Target, S-phase kinase-associated protein 1 homolog from Tetrahymena thermophila: MDKGSTKVKLLSLENEIIEVDEEVAKKSQLIKNMIEDTGTEDDIPIPNVKKEILLKILEYCEKHKNDNPPEIEKPLTTSNLSELVDPYDAKFIDIENLEQLFEIILAANYLDIKSLLDLACAKVATLIKNKTPDEIRKTFNIPNDFTPEEEAQIREENKWAEEATS

Starting nanobody, numbered sequentially: EVQLVESGGGLVQPGGSLRLSCAASGRTGDIFFRAWYRQAPGKGRELVAGIFIDGATNYADSVKGRFTISRDNAKNTLYLQMNSLRPEDTAVYYCVALLVAPSEERGLKFELSLYWGQGTLVTVSS

The predicted pose of the binder on its target:
Amino acid sequence: MDKGSTKVKLLSLENEIIEVDEEVAKKSQLIKNMIEDTGTEDDIPIPNVKKEILLKILEYCEKHKNDNPPEIEKPLTTSNLSELVDPYDAKFIDIENLEQLFEIILAANYLDIKSLLDLACAKVATLIKNKTPDEIRKTFNIPNDFTPEEEAQIREENKWAEEATS
Amino acid sequence: EVQLVESGGGLVQPGGSLRLSCAASGRTGDIFFRAWYRQAPGKGRELVAGIFIDGATNYADSVKGRFTISRDNAKNTLYLQMNSLRPEDTAVYYCVALLVAPSEERGLKFELSLYWGQGTLVTVSS
């Protein structure tokens, strides 16, 4: 009944403890390195990741503890991620709250979970595909950084390019 | 705040090559997506090539096989190698960076920012 699995304790940004199987935690190359360097007797601080996000990432790591997701073919041939990855991964990363999506990207990059980072980047790539800068700003709710003066300068530079070709 | 400075544009004959560079300075830590956009005379801005934080790349169909995007993270510099240039590639080329930066508040927050360079002119003409 008992498998004798080793547990590790992770400390979130909030200093809350999350207990997880060592093999699940080791899907993070950062945590794997820390375990190999110092063992599992001390809590492992993950200071840049909220508990909510860390729990969601560990759910992904639990799903994939015994496999390696296939590499996502690049460049993307479709905006429909479910055609490129298995159904679990497509649903996992189908996150409407873009703030949470980017929090996962930052955490996957920090924890060095390459398959998750690749999956999240592929998701964002589908959102950017064939979009102009203004469409990207709208998609991600990014304010326009150009002042009216900067926009006018850009238009003047583009006018020069138009004249150079005529 | 981030500043992007493009260089490497110029006049080149059809079939020629150019290498564009884009140096990023300032607070450049978590650049999620870096790209080259171009604006040809009388046209809107279009994506040429992009590279994500994980190293994945994408290209406009019109430049596939001719252009190569790359980066040097140690120098915070983005490159575009442009080969087999055509008159249709004549445009002002802009470097773009989508930055994700953490907030200082308790609990993790982030801000998204989109930065543009001033552009560098590429002219492909006989």
């Amino acid at each position: 009944m008992d498998k004798g699995s080793t547990k590790v304790k992770l400390l979130s940004l909030e200093n809350e403890i999350i207990e997880v199987d060592e093999e699940v935690a080791k899907k993070s190359q950062l945590i794997k390195n820390m375990i190999e360097d110092t063992g599992t007797e001390d809590d492992i601080p993950i200071p840049n990741v909220k508990k909510e996000i860390l729990l969601k990432i560990l759910e992904y790591c639990e799903k994939h503890k015994n496999d390696n997701p296939p590499e996502i073919e690049k460049p993307l041939t479709t905006s429909n991620l479910s055609e490129l990855v298995d159904p679990y991964d497509a649903k996992f990363i189908d996150i409407e709250n873009l703030e949470q999506l980017f929090e996962i990207i930052l955490a996957a990059n920090y924890l060095d979970i390459k398959s998750l980072l690749d999956l999240a980047c592929a998701k964002v790539a589908t959102l950017i595909k064939n979009k102009t800068p203004d469409e990207i700003r709208k998609t991600f709710n990014i304010p326009n950084d150009f002042t009216p003066e900067e926009e006018a300068q850009i238009r003047e530079e583009n006018k020069w390019a138009e004249e150079a070709t005529s | 705040e981030v500043q992007l400075v493009e260089s490497g544009g110029g006049l080149v004959q059809p079939g020629g090559s150019l290498r564009l560079s884009c140096a990023a300075s300032g607070r450049t830590g978590d650049i999620f997506f870096r790209a080259w956009y171009r604006q040809a005379p009388g046209k809107g801005r279009e994506l040429v090539a992009g590279i994500f934080i994980d190293g994945a790349t994408n290209y406009a169909d019109s430049v596939k096989g001719r252009f190569t995007i790359s980066r040097d993270n140690a120098k915070n510099t983005l490159y575009l190698q442009m080969n087999s240039l055509r008159p249709e590639d004549t445009a002002v080329y802009y470097c773009v960076a989508l930055l994700v930066a953490p907030s200082e508040e308790r609990g993790l927050k982030f801000e998204l920012s989109l930065y543009w360079g001033q552009g560098t002119l590429v002219t492909v003409s006989s």

All structures and effects on binding described here are computed predictions, not measurements.

## Candidate 1: F32L

On this prediction, F32L would leave binding about the same, so the starting design remains the running best. In CDR1, Phe32 rests against target Phe102, Ile105, Cys121 and Val124. Leucine keeps only Phe102 and Ile105, which suggests that a smaller hydrophobic side chain suffices.

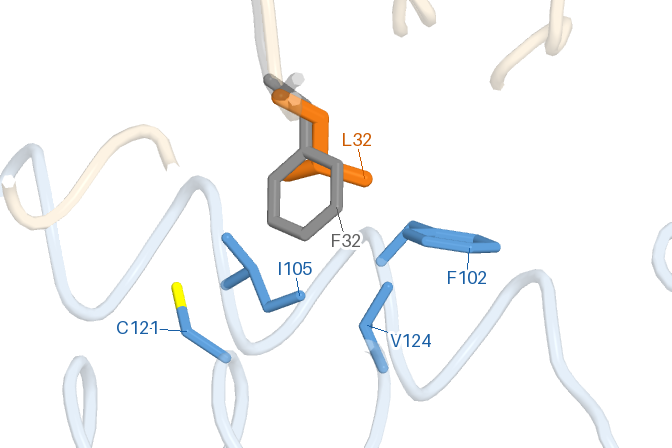
F32L, with the old side chain in gray, the new in orange, and target Phe102, Ile105, Cys121 and Val124 in blue. These views use one predicted model apiece and draw its polar contacts as dashes; the description keeps to bonds found in a majority of the models.

## Candidate 2: F32I, F33M, F52I, F110M

The model suggests that F32I, F33M, F52I and F110M together leave affinity far lower than before. The original rings, spread across all three CDRs, cover target helix residues including Phe102, Cys121 and Ile128. No reliable pose emerges without them. Their combined surface may matter, but no single substitution can be blamed.

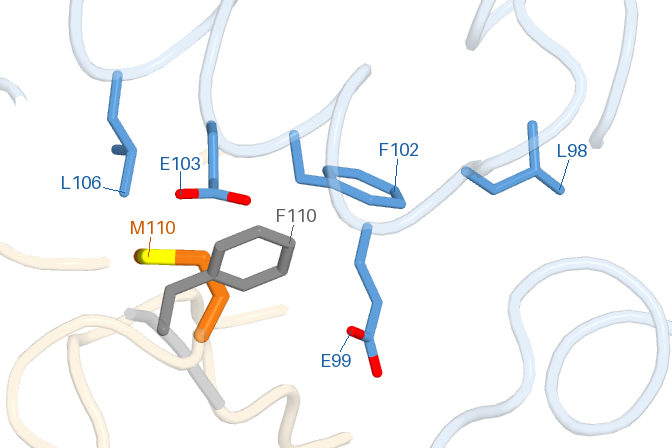
F110M beside target Glu99, Phe102, Glu103 and Leu106.

## Candidate 3: F110Y

Per the model, binding after F110Y moves neither up nor down, and the running best stands. In CDR3, Phe110 contacts target Glu99, Phe102, Glu103 and Leu106. Tyrosine gives up Glu103 and Leu106 but hydrogen-bonds to the backbone of target Leu98 and Glu99, apparently an even trade.

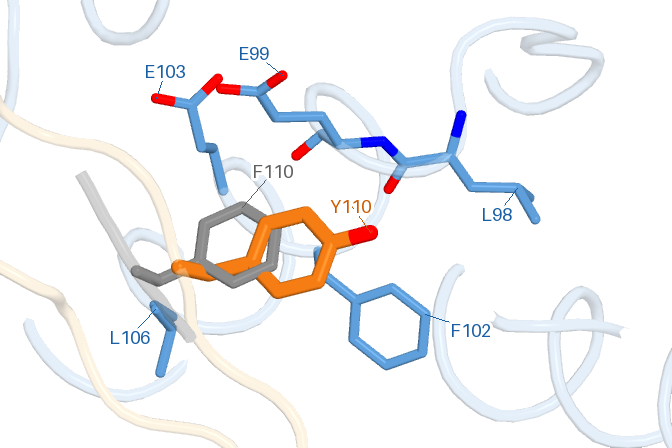
F110Y beside target Leu98, Glu99 and Phe102.

## Candidate 4: F32Y, F110H, L112F

In the variant with F32Y, F110H and L112F, the predicted interaction is greatly weakened. Binder Phe32, Phe110 and Leu112 all meet target Phe102, and their replacements yield no dependable pose. A hydroxyl in the nonpolar surroundings of position 32, or a ring at 112, could be responsible.

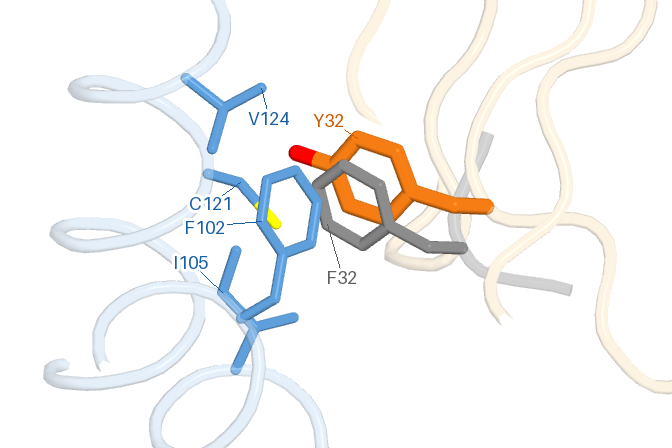
F32Y beside target Phe102, Ile105, Cys121 and Val124.

## Candidate 5: F32L, L108W, L114R

With F32L, L108W and L114R, predicted binding worsens sharply. In CDR3, Leu108 originally touches target Leu13, Asn48 and Lys50, while Leu114 lies against target Arg137 and Ile142. The new pose is uncertain. Since F32L alone is tolerated, one plausible cause is repulsion between the new arginine and target Arg137.

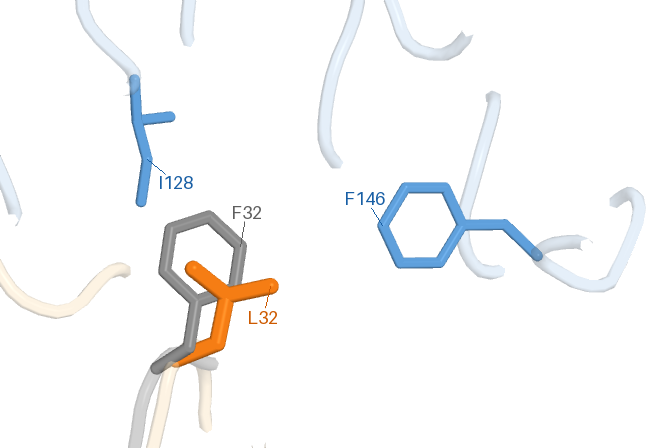
F32L with target Ile128 and Phe146, the old binder laid onto the new pose.

## Candidate 6: F110H

Under F110H, predicted affinity holds steady, and the substitution is not kept. Of the phenylalanine's partners, histidine retains only target Glu103. Broad packing at binder position 110 therefore seems dispensable, and F110H alone does not explain candidate 4.

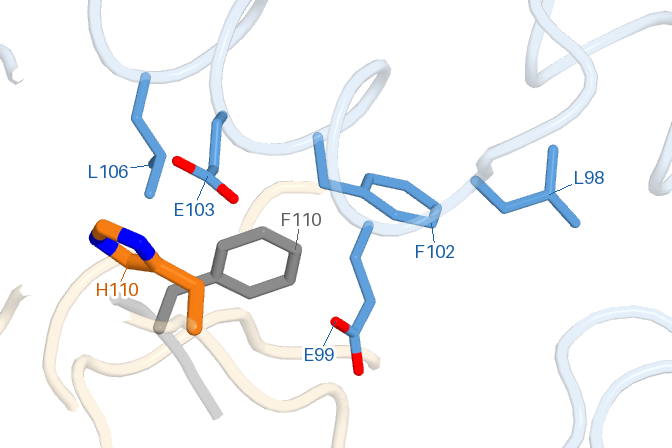
F110H beside target Glu99, Phe102, Glu103 and Leu106.

## Candidate 7: L112W

On this prediction, L112W would make binding much weaker. Binder Leu112 fits among target Phe102, Phe140 and Ile142, whereas the tryptophan variant cannot be placed reliably. This hydrophobic site probably lacks room for a broad, rigid ring.

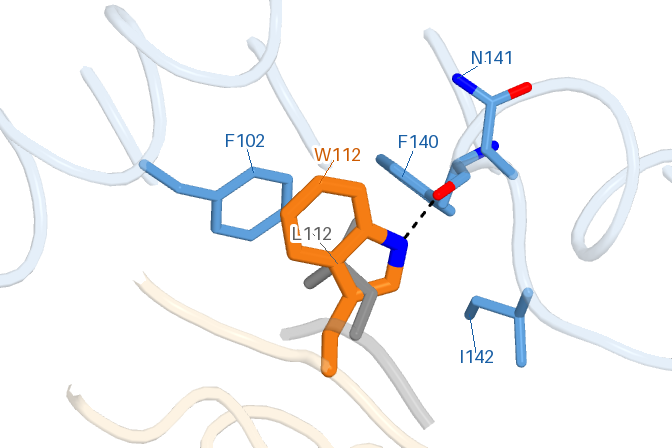
L112W beside target Phe102, Phe140 and Ile142.

## Candidate 8: L98Y

The model suggests that L98Y leaves affinity far lower than before. Binder Leu98, in CDR3, only grazes target Phe140 and Ile142, so lost contacts hardly explain why tyrosine gives no convincing complex. The larger residue may disturb the shape of the loop.

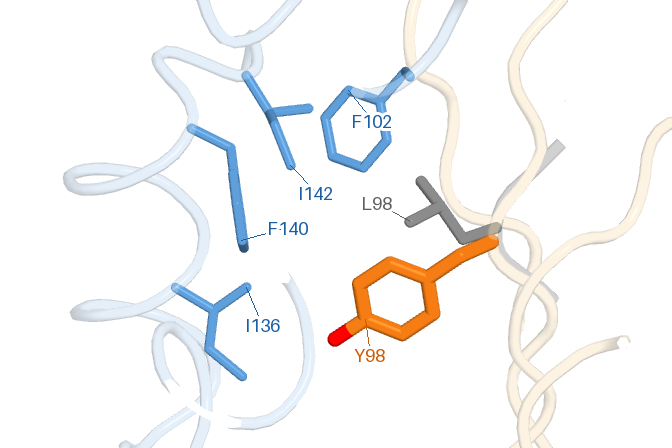
L98Y beside target Phe102, Ile136, Phe140 and Ile142.

## Candidate 9: I53T

Per the model, binding after I53T falls far below that of the running best. Ile53 in CDR2 makes only marginal contact with target Asn109, Leu117 and Cys121, yet threonine leaves the pose unresolved. The contacts do not account for this, though isoleucine's nonpolar bulk may support CDR2.

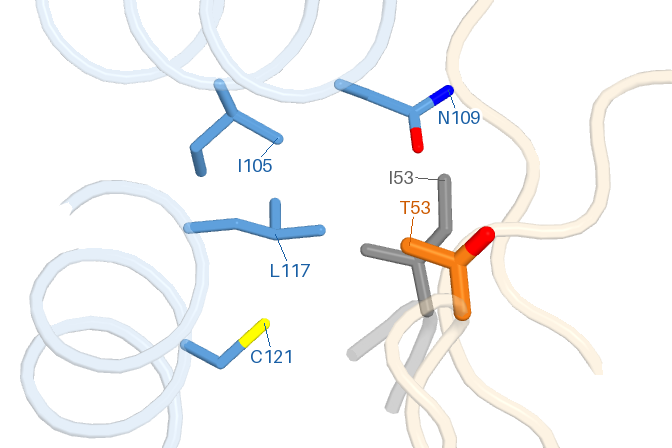
I53T beside target Asn109, Leu117 and Cys121.

## Candidate 10: V100F

In the V100F variant, the modelled interaction is probably weakened. Val100 in CDR3 sits on target Phe102 and Leu106, and phenylalanine adds Glu99 and Glu103. Meanwhile binder Phe32 loses target Cys121 and Val124, so the extra bulk may shift neighboring packing.

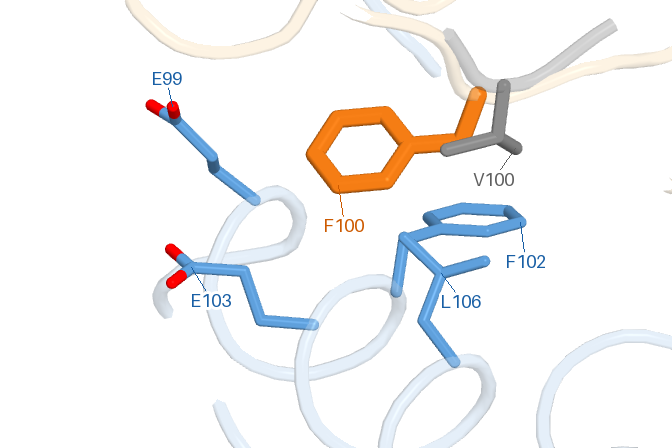
V100F beside target Glu99, Phe102, Glu103 and Leu106.

## Candidate 11: G107I, L108Q, L112F, L114H

With G107I, L108Q, L112F and L114H, computed binding worsens greatly. In the running best, binder Gly107 and Leu108 lie by target Leu13, and binder Leu112 and Leu114 share target Ile142. The variant has no trustworthy pose. A ring at 112 is again suspect, but lost glycine flexibility or added polarity could also contribute.

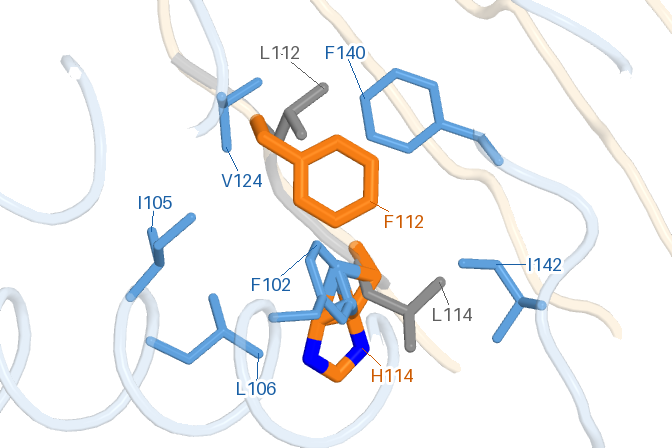
L112F and L114H with target Phe102, Phe140 and Ile142, the old binder laid onto the new pose.

## Candidate 12: A56H, L108W, F110R

Under A56H, L108W and F110R, expected affinity holds steady, leaving the starting design as the running best. In CDR2, His56 keeps target Lys74 and adds Cys121. Binder Trp108 loses target Asn48, and binder Arg110 retains only target Leu106. Gains and losses may cancel, but the tolerance of L108W here adds to the suspicion of L114R in candidate 5.

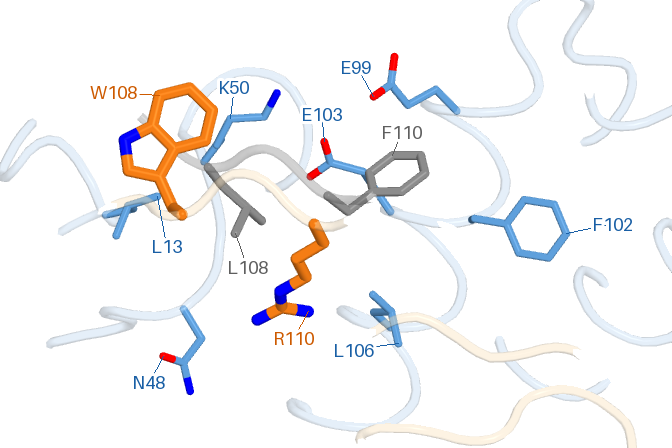
F110R and L108W beside target Leu13, Asn48, Lys50 and Leu106.

## Candidate 13: D54S, P102L, F110V

On this prediction, D54S, P102L and F110V would make binding much stronger, and all three enter the running best. Asp54 in CDR2 sits near target Asp118. Serine removes that pairing of negative charges while still touching target Leu117 and Cys121.

In CDR3, Leu102 reaches target Asn48 and Leu106, where proline has no steady partner, and Val110 keeps target Glu99, Phe102 and Glu103. Charge relief and new packing are both plausible causes, but neither is tested alone.

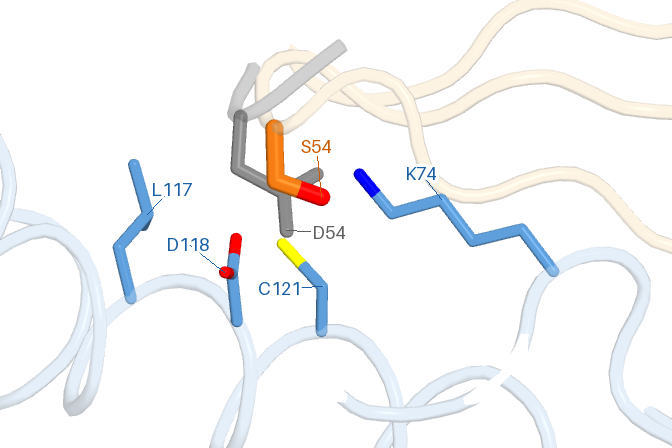
D54S beside target Leu117, Asp118 and Cys121.

## Candidate 14: L112K

The model suggests that L112K leaves affinity about where it was, so the running best is unchanged. Lysine preserves the leucine's contacts with target Phe102 and Ile142, adds Phe140 and forms a salt bridge with Glu99. Its slim, flexible chain seems to fit where rings do not, though the cost of partly burying a charge may offset the bridge.

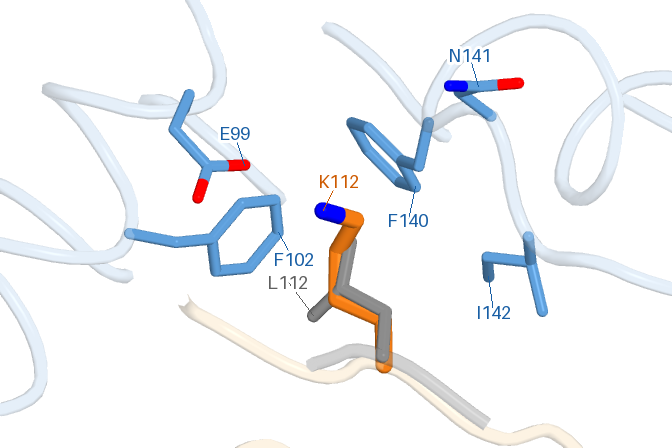
L112K beside target Glu99, Phe102, Phe140 and Ile142.

## Candidate 15: A56I

Per the model, binding after A56I moves upward, and the substitution joins the running best. Ala56 in CDR2 merely brushes target Lys74, whereas isoleucine engages Ile72, Lys74, Leu76, Asp118 and Ala122. It probably fills space between a target loop and helix. Binder Ser54 also gains a hydrogen bond to target Asp118.

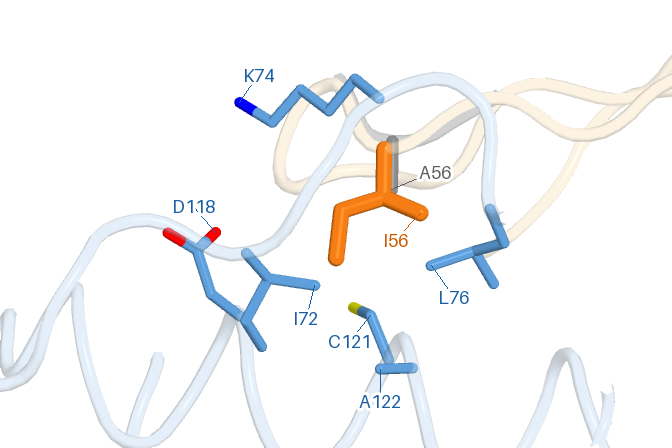
A56I beside target Ile72, Lys74, Leu76, Asp118 and Ala122.

## Candidate 16: L102V

In the L102V variant, the predicted interaction is preserved, and the running best keeps leucine. Binder Leu102 leans on target Leu106, which the shorter valine scarcely reaches. Close packing there seems to contribute little.

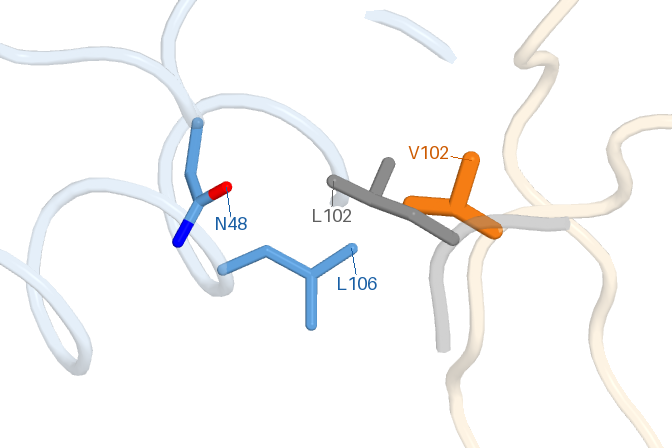
L102V beside target Asn48 and Leu106.

## Candidate 17: F32L, N58I, S103N, L112K

With F32L, N58I, S103N and L112K, predicted binding improves slightly, and all four are carried forward. In CDR2, Asn58 only skims target Ala125 and Ile128, while Ile58 settles against target Leu76. Binder Leu32 again sheds target Cys121 and Val124, binder Lys112 again pairs with target Glu99, and CDR3 position 103 has no steady contact before or after. F32L and L112K are each neutral in earlier backgrounds, making N58I a plausible contributor, although its effect is not isolated.

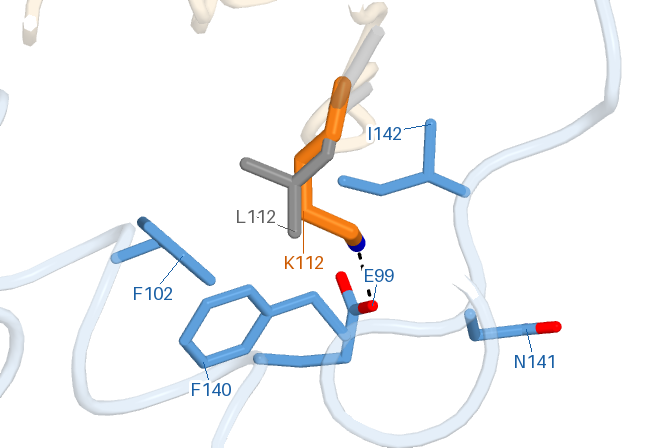
L112K beside target Glu99, Phe102, Phe140 and Ile142.

## What the predictions favor

Candidate 17 is the best overall, with predicted binding far above the start. It carries F32L, D54S, A56I, N58I, P102L, S103N, F110V and L112K.

Final sequence: EVQLVESGGGLVQPGGSLRLSCAASGRTGDILFRAWYRQAPGKGRELVAGIFISGITIYADSVKGRFTISRDNAKNTLYLQMNSLRPEDTAVYYCVALLVALNEERGLKVEKSLYWGQGTLVTVSS

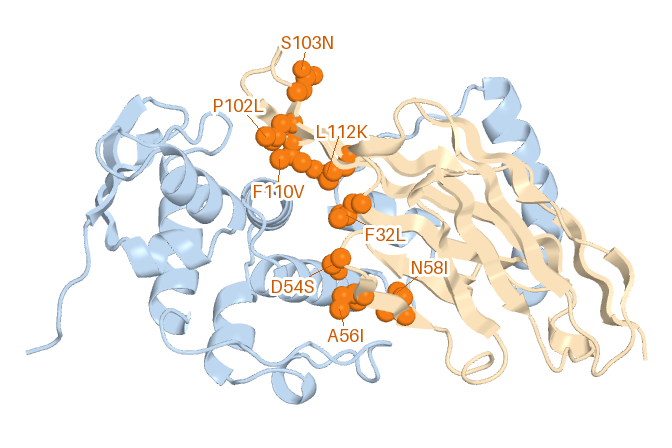
The final complex, with the target in pale blue, the binder in pale orange and side chains that differ from the start as orange spheres.

The predictions favor hydrophobic coverage of the target helices around Phe102, Ile105, Cys121 and Ile128. On the binder, that means leucine or phenylalanine at 32, valine at 100, and retaining Phe33 and Phe52, although neither ring is tested alone. CDR2 fares best with a small neutral residue at 54, facing target Asp118, and isoleucine at 56, the clearest individual gain. Isoleucine at 58 may help too.

Binder position 112 suits leucine or lysine, both of which can lie against target Phe102, Phe140 and Ile142. Binder positions 102, 108 and 110 appear more permissive.

The predictions disfavor tryptophan at binder position 112, tyrosine at 98, threonine at 53 and probably phenylalanine at 100. Evidence from combined substitutions also cautions against phenylalanine at 112, a negative charge at 54, and replacing Leu114 beside target Arg137.